# Reading a Minibinder Interface on an Anti-Sigma Factor Antagonist

The target is an anti-sigma factor antagonist from Actinomycetes; the sequence used may be one domain of it.

Target sequence: MSPLNIVTQNTSTGPVLQIVGDLDYFTAPELRESASELTLRTGQLLVMDLAGLEFCDSSGINALLGVRSVARAHSADTALAAVPANLLRILRIAGLDHVFTFLPHA

Starting minibinder sequence: MSILEKFIELLKEFLKNNPEQLKIFKKLSKDKEVRKQLKKVAEENPELVENPDEEDKRKLHNEFFKSLFRSKD

Co-folded model of the target and the binder:
Amino acid sequence: MSPLNIVTQNTSTGPVLQIVGDLDYFTAPELRESASELTLRTGQLLVMDLAGLEFCDSSGINALLGVRSVARAHSADTALAAVPANLLRILRIAGLDHVFTFLPHA
Amino acid sequence: MSILEKFIELLKEFLKNNPEQLKIFKKLSKDKEVRKQLKKVAEENPELVENPDEEDKRKLHNEFFKSLFRSKD
């Protein structure tokens, strides 16, 4: 029923959040909650897999920044994987393309 | 003030209590191609831009991002 689905997977290098659907004003809190429930260890990589992302507004971008802040507070790194081209363009215009690490796939 | 400038100020007011989102929007609103999308949305909804309530502002913000996210230039 929710237009956003978040699936957490654990890997040897860190957790992966698979973010599918619409990340916007209404659904951004779900991402923040999922991130707050992660067990993060120093030196891990938290990957946000955006291959299934269908829409993202400024609330959604702010939530991605919030997840990054959570990881940094635990001395863990973040990356955005499989970023849709239109989101990457928005991030570049907003000057955020240098804030995130990008991976071609999770 | 032009309808484009009215719409930009309307969305800034909508985001006033969200400093990070406001920063993102300010940077987006300076881009030439983004301004074309802002103008398009504003011209498609002139009555809402002129005197919106808070729900109207939210809907217009959403329409702008839908236009931008799905735009190819």

The structures here are computed models, and every verdict on a design comes from predicted interface scores, not from measured affinities.

## Helix 2 at Ser58 and Ser59, helix 5 at Tyr25 and Phe26

The first design combined two substitutions in the binder, K27Q on helix 2 and R58K on helix 5. It scored below the starting design, which was the current lead and stayed so. Gln27 still rested against the target's Ala94, as Lys27 had. At position 58 there was a visible change: Arg58 had lain against both Tyr25 and Phe26 of the target, while Lys58 reached only Tyr25. The shorter reach of lysine may have contributed, but the pair did not show how the loss was divided.

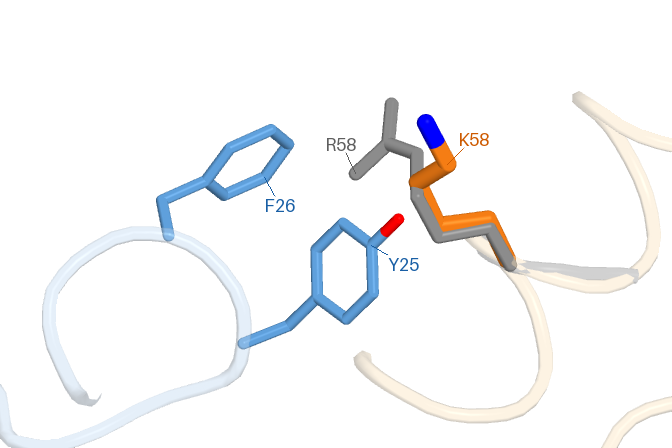
Close-up of R58K beside target residues Tyr25 and Phe26, with the old side chain in gray, the new one in orange and the target in blue. These views use one predicted model apiece and draw its polar contacts as dashes; the discussion ignores those that don't recur across predictions.

The second design carried Q21W on helix 2 and R70A near the end of helix 5. The predicted loss was large, and the lead was unchanged. Gln21 had hydrogen-bonded to the target's Ser58 and Ser59 and touched Asn62. Trp21 bonded instead to the backbone of Ser58 and to Asn62, and lost Ser59 altogether. Nearby, the binder's Ile24 moved off Ile61 and Leu96. Position 70 had only marginal contact with Asn86 before and after. A likely reason is that the bulky indole suited this small, polar patch poorly.

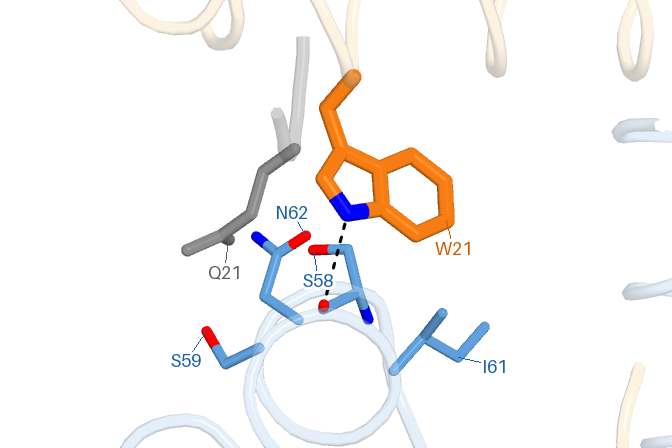
Close-up of Q21W with target residues Ser58, Ser59, Ile61 and Asn62.

Next came a single substitution, R58T. This design also scored below the current lead, so Arg58 was retained. Thr58 kept contact with the target's Phe26 but no longer met Tyr25, the reverse of what Lys58 had done. Threonine is much shorter than arginine and has no charge, so it probably could not cover both aromatic residues at once.

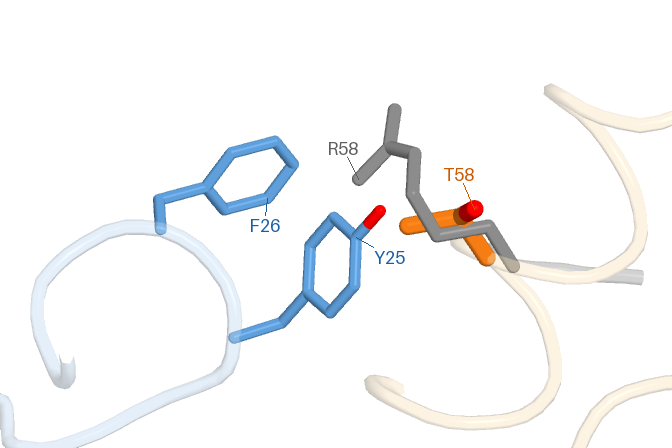
Close-up of R58T beside target residues Tyr25 and Phe26.

Q21R was then tested alone on the current lead. Its scores were about level with the lead's, and it was not carried forward. Arg21 preserved the hydrogen bonds to Ser58 and Ser59 of the target, although it gave up its contact with Asn62, and the binder's His61 lost its own hydrogen bond to Ser58. The near-tie suggests that a different polar side chain could serve here, provided it still bonded to both serines.

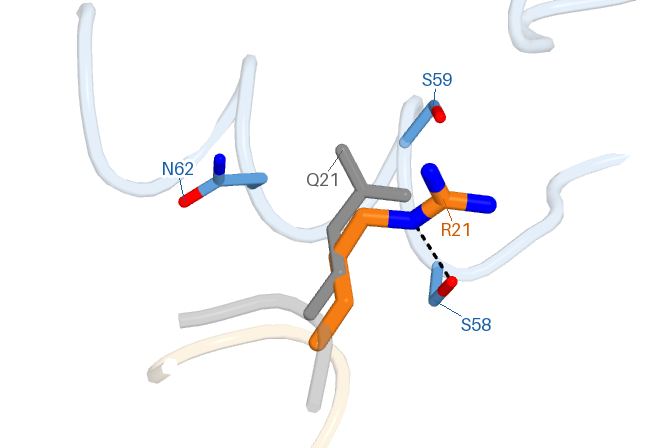
Close-up of Q21R with target residues Ser58, Ser59 and Asn62.

The same position then received Q21M. A plain predicted loss followed, and Gln21 stayed in the lead. Met21 still lay against the target's Ser58 and Asn62, but both serine hydrogen bonds were gone, as was the contact with Ser59. Methionine is close to glutamine in size yet cannot replace its polar amide, so the loss probably reflected missing hydrogen bonds more than missing bulk.

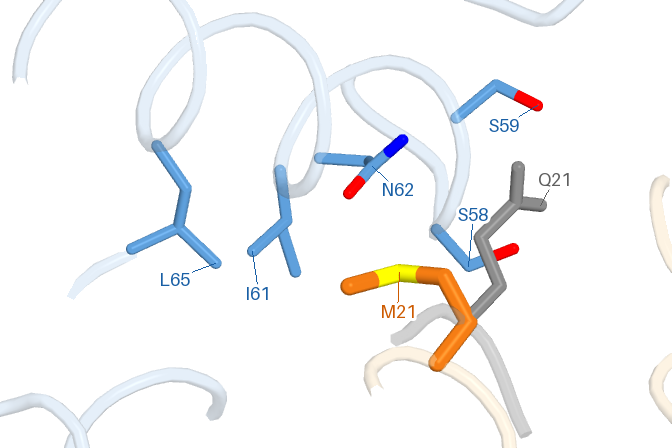
Close-up of Q21M with target residues Ser58, Ser59, Ile61, Asn62 and Leu65.

## Position 69 on helix 5 and its neighbors

I24D on helix 2 and F69M on helix 5 were introduced together. The design fell far below the current lead and was set aside. Ile24 had sat against the target's Ile61 and Leu96; Asp24 met only Ala94. Phe69 had covered Glu54, Phe55, Cys56 and Leu87, whereas Met69 touched Phe55, Asn86 and Ile90. The backbone hydrogen bond from position 69 to Asn86 survived. Placing a charged aspartate where a greasy side chain had been was probably unfavorable, but the share owed to each substitution could not be separated.

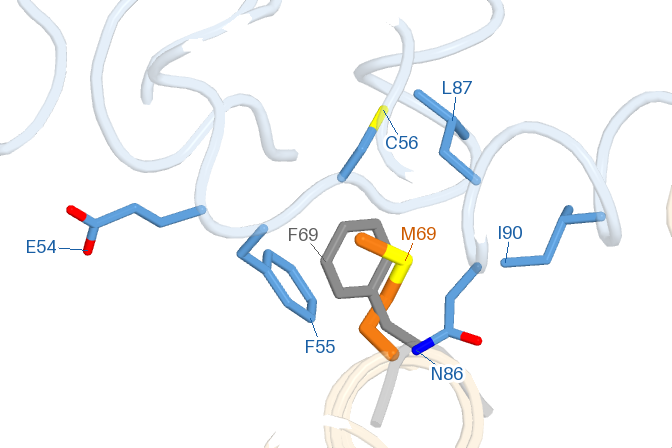
Close-up of F69M with target residues Glu54, Phe55, Cys56, Asn86, Leu87 and Ile90.

The following design paired Q21H with L28I, both on helix 2. It too showed a large predicted loss, leaving the lead as it was. His21 hydrogen-bonded to the target's Asn62 rather than to Ser58 and Ser59. Ile28 kept Ile93 but exchanged Ile90 for Ala94, and the backbone bond from the binder's Leu68 to Arg89 disappeared. Losing the serine bonds fits the pattern at position 21, though the part played by Ile28 remained unknown.

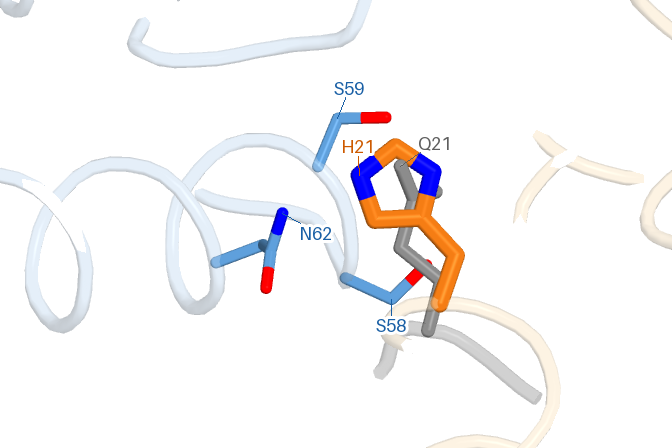
Close-up of Q21H with target residues Ser58, Ser59 and Asn62.

R58L and F69I, both on helix 5, made up the next design. It scored below the current lead, and neither substitution was kept. Leu58 still reached both Tyr25 and Phe26 of the target. Ile69 was narrower in its contacts, touching Phe55 and Ile90 but not Glu54, Cys56 or Leu87. Its smaller, non-aromatic side chain may have filled the site less well, although the loss of charge at position 58 could also have mattered.

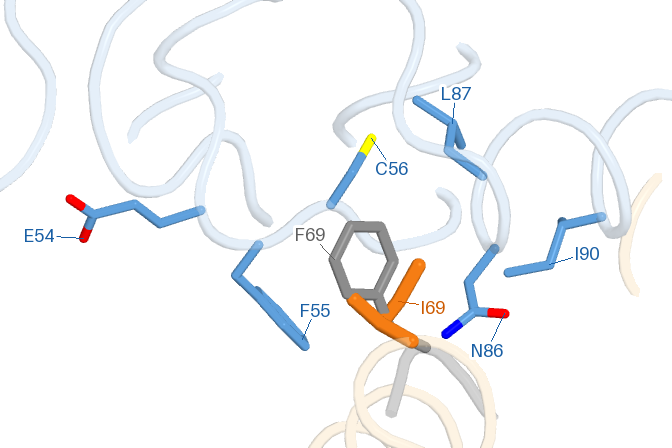
Close-up of F69I with target residues Glu54, Phe55, Cys56, Asn86, Leu87 and Ile90.

H61N and F69Y were also tried as a pair on helix 5. No clear change in the predicted scores resulted, and the lead stayed in place. His61 had hydrogen-bonded to the target's Ser58; Asn61 made only slight contact there. Tyr69, by contrast, retained all of Phe69's contacts and added Asn86 and Ile90. The aromatic ring at position 69 seems to have been well tolerated, but a cost at one position may have hidden a benefit at the other.

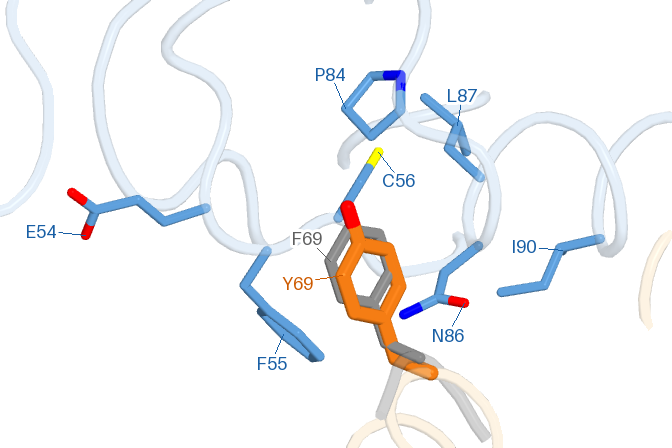
Close-up of F69Y with target residues Glu54, Phe55, Cys56, Pro84, Asn86, Leu87 and Ile90.

Another pair joined N62G to F69V. The result was a large predicted loss, so both original residues remained. Binder position 62 had only a marginal contact with Phe55 before and after the change. Val69 still touched Phe55 and kept its backbone bond to Asn86, but lost Glu54, Cys56 and Leu87 of the target. Valine is probably too small for this site, though glycine within a helix could have added a cost of its own.

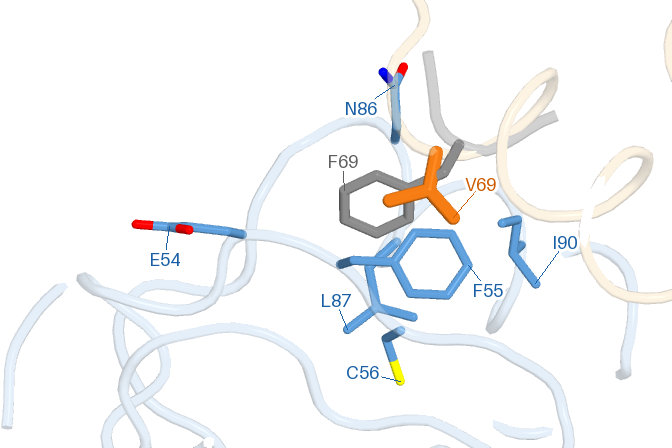
Close-up of F69V with target residues Glu54, Phe55, Cys56, Asn86, Leu87 and Ile90.

## The end of helix 5 and the Ile90–Ile93 surface

R70A now appeared without a partner. Its scores were about the same as the current lead's, and Arg70 was kept. Arg70 had made little contact with the target's Asn86, and Ala70 made no steady contact at all. The side chain evidently contributed little to the prediction. This also made Q21W the more likely source of the large loss seen when the two were combined.

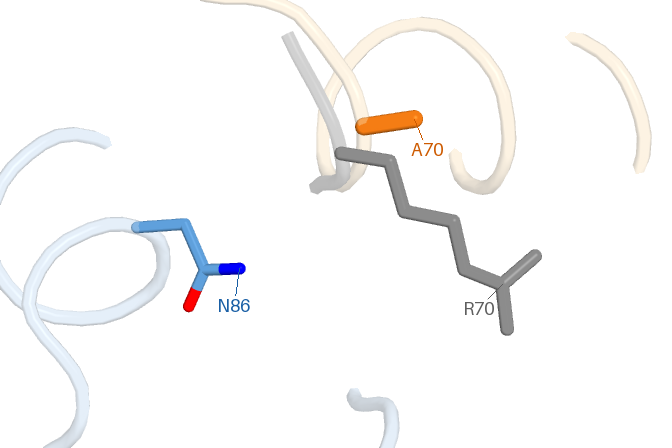
Close-up of R70A beside target residue Asn86.

D31Y, in a loop, was combined with F69M. The design scored far below the lead, which did not change. Tyr31 remained against the target's Ile93, just as Asp31 had. Met69 reached Phe55, Leu87 and Ile90 but gave up Glu54 and Cys56. The absence of an aromatic ring at position 69 may have been part of the problem; the contacts alone did not account for so large a drop.

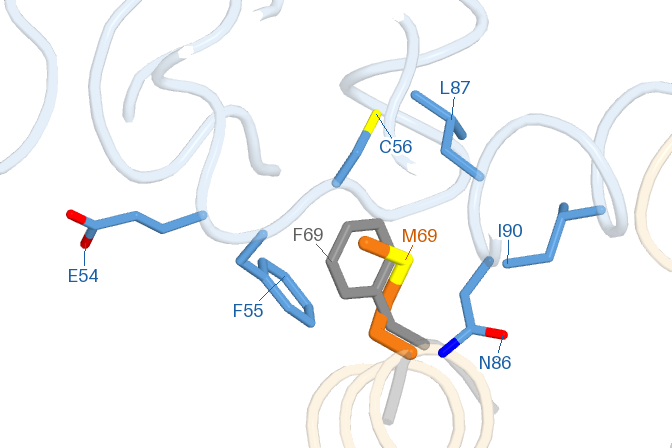
Close-up of F69M with target residues Glu54, Phe55, Cys56, Asn86, Leu87 and Ile90.

L28Y and L68F placed two larger aromatic side chains in one design. A large predicted loss followed, and both leucines stayed. Tyr28 still met the target's Ile90 and Ile93. At position 68, the backbone hydrogen bond moved from Arg89 to Asn86, while Phe68 touched Asn86 and Ile90. Farther away, Gln21 lost both serine bonds, and a new salt bridge between the binder's Asp31 and the target's Arg89 did not make up for the damage. The extra bulk may have shifted the helices, but either substitution could have been responsible.

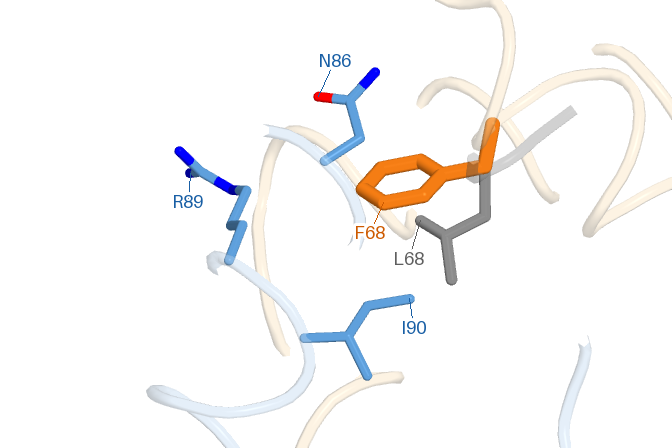
Close-up of L68F with target residues Asn86, Arg89 and Ile90.

R58K returned, this time alone. It scored below the current lead, so arginine was kept again. Lys58 touched the target's Tyr25 but not Phe26, exactly as in the earlier pair. Both side chains are positively charged, so charge alone was apparently not enough. The single substitution also showed that R58K could bring a predicted loss without K27Q.

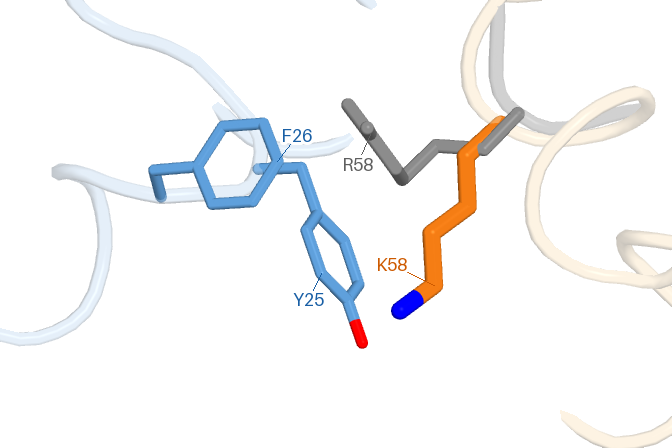
Close-up of R58K beside target residues Tyr25 and Phe26.

L28D on helix 2 and F69M on helix 5 formed the next pair. The predicted loss was large, and the lead held. The model did not place this binder reliably on the target, so no contacts could be compared. Leu28 had rested against Ile90 and Ile93, and a charged aspartate is a poor match for two greasy isoleucines. That is a plausible reason, but Met69 was present too.

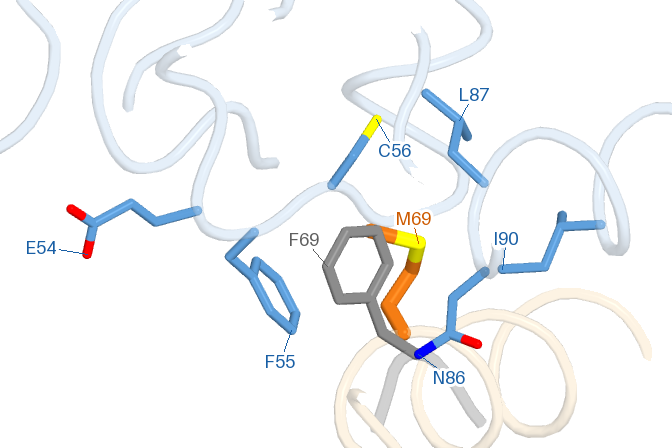
Close-up of F69M with target residues Glu54, Phe55, Cys56, Asn86, Leu87 and Ile90.

## The loops around Asp22, Asp24 and Phe55

D31H, in a loop, and K66R, on helix 5, were introduced together. This design scored above the current lead and replaced it, so His31 and Arg66 were carried forward. His31 kept the contact with the target's Ile93 that Asp31 had made. Lys66 had only lain against Phe55; Arg66 did so as well and formed salt bridges with Asp22 and Asp24. Pairing opposite charges offers a likely reason for the predicted gain, although His31 may also have helped.

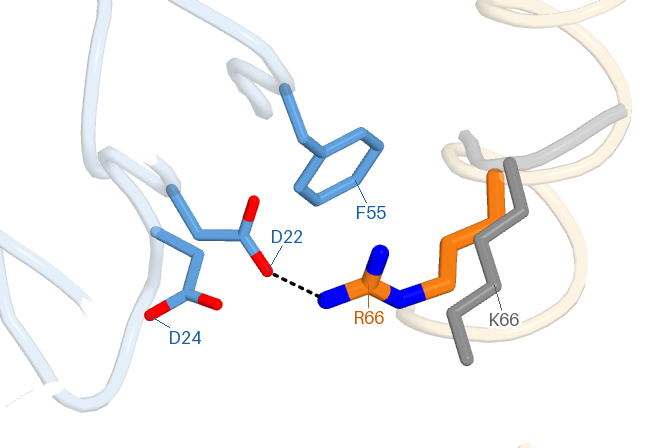
Close-up of K66R with target residues Asp22, Asp24 and Phe55.

On this new lead, Q21H was combined with N62M. The scores dropped far below the lead's, and neither substitution was kept. His21 touched the target's Ser59 but formed none of Gln21's hydrogen bonds. Met62 settled against Asp24, and Arg66 lost its salt bridges with both Asp22 and Asp24. An uncharged methionine could not replace that charge pairing, which may explain part of the loss alongside the change at position 21.

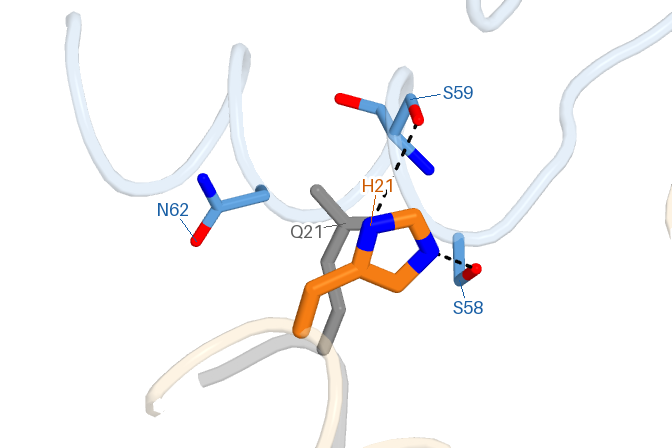
Close-up of Q21H with target residues Ser58, Ser59 and Asn62.

F69W was then made alone on the current lead. It brought a further plain predicted gain and became the new lead. Trp69 kept Phe69's contacts with the target's Glu54, Phe55, Cys56, Asn86 and Leu87, added Ile90, and gained a side-chain hydrogen bond to the backbone of Glu54. The backbone bond to Asn86 also remained. A larger aromatic side chain that can also hydrogen-bond probably suited this mixed surface.

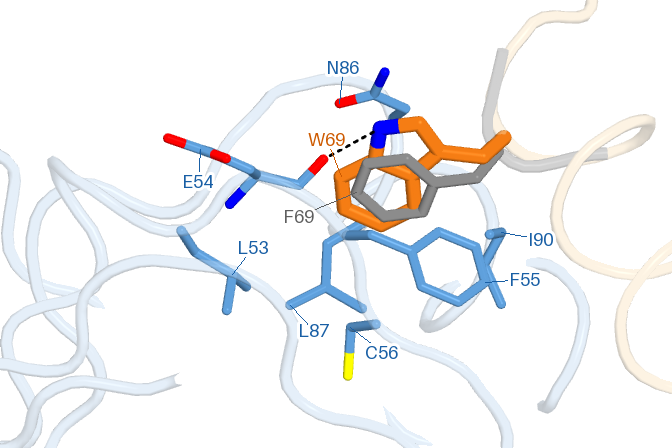
Close-up of F69W with target residues Leu53, Glu54, Phe55, Cys56, Asn86, Leu87 and Ile90.

## The assembled interface

The best design overall was this last one, which carried D31H, K66R and F69W and showed a large predicted gain over the starting design.

Final minibinder sequence: MSILEKFIELLKEFLKNNPEQLKIFKKLSKHKEVRKQLKKVAEENPELVENPDEEDKRKLHNEFFRSLWRSKD

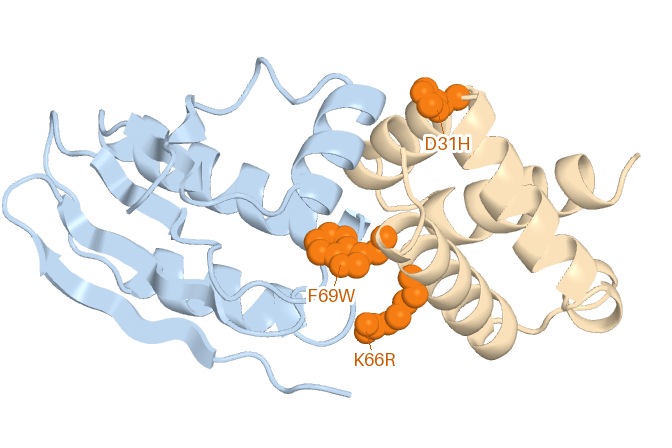
The whole final complex, with the target in pale blue, the binder in pale orange and the side chains that differ from the start as orange spheres.

## What this target wants from a binder

The predictions favored a broad aromatic side chain at binder position 69, set among the target's Glu54, Phe55, Cys56, Asn86, Leu87 and Ile90. Tryptophan alone gave a gain, and tyrosine held level alongside H61N. Methionine, isoleucine and valine appeared only in losing designs, always with a partner, so their individual costs remained uncertain.

At position 21, they favored a polar side chain that hydrogen-bonded to both Ser58 and Ser59. Glutamine did this best, and arginine came close. Methionine alone lost ground, while tryptophan and histidine belonged to designs with large losses.

Position 58 favored arginine against Tyr25 and Phe26. Lysine and threonine each lost one of those contacts and scored lower; leucine kept both but was tested only beside F69I. At position 66, arginine looked promising because it could pair with Asp22 and Asp24, though its gain was shared with D31H.

Along helix 2, the safer choice was to keep Ile24 and Leu28 against the target's greasy surface around Ile61, Ile90, Ile93 and Leu96. Aspartate at either position came with a large loss, but never by itself. Position 70 appeared free to vary, at least to alanine. Overall, the predictions advised against putting bulk or grease on the serine patch, acid on the greasy surface, or a small side chain at position 69.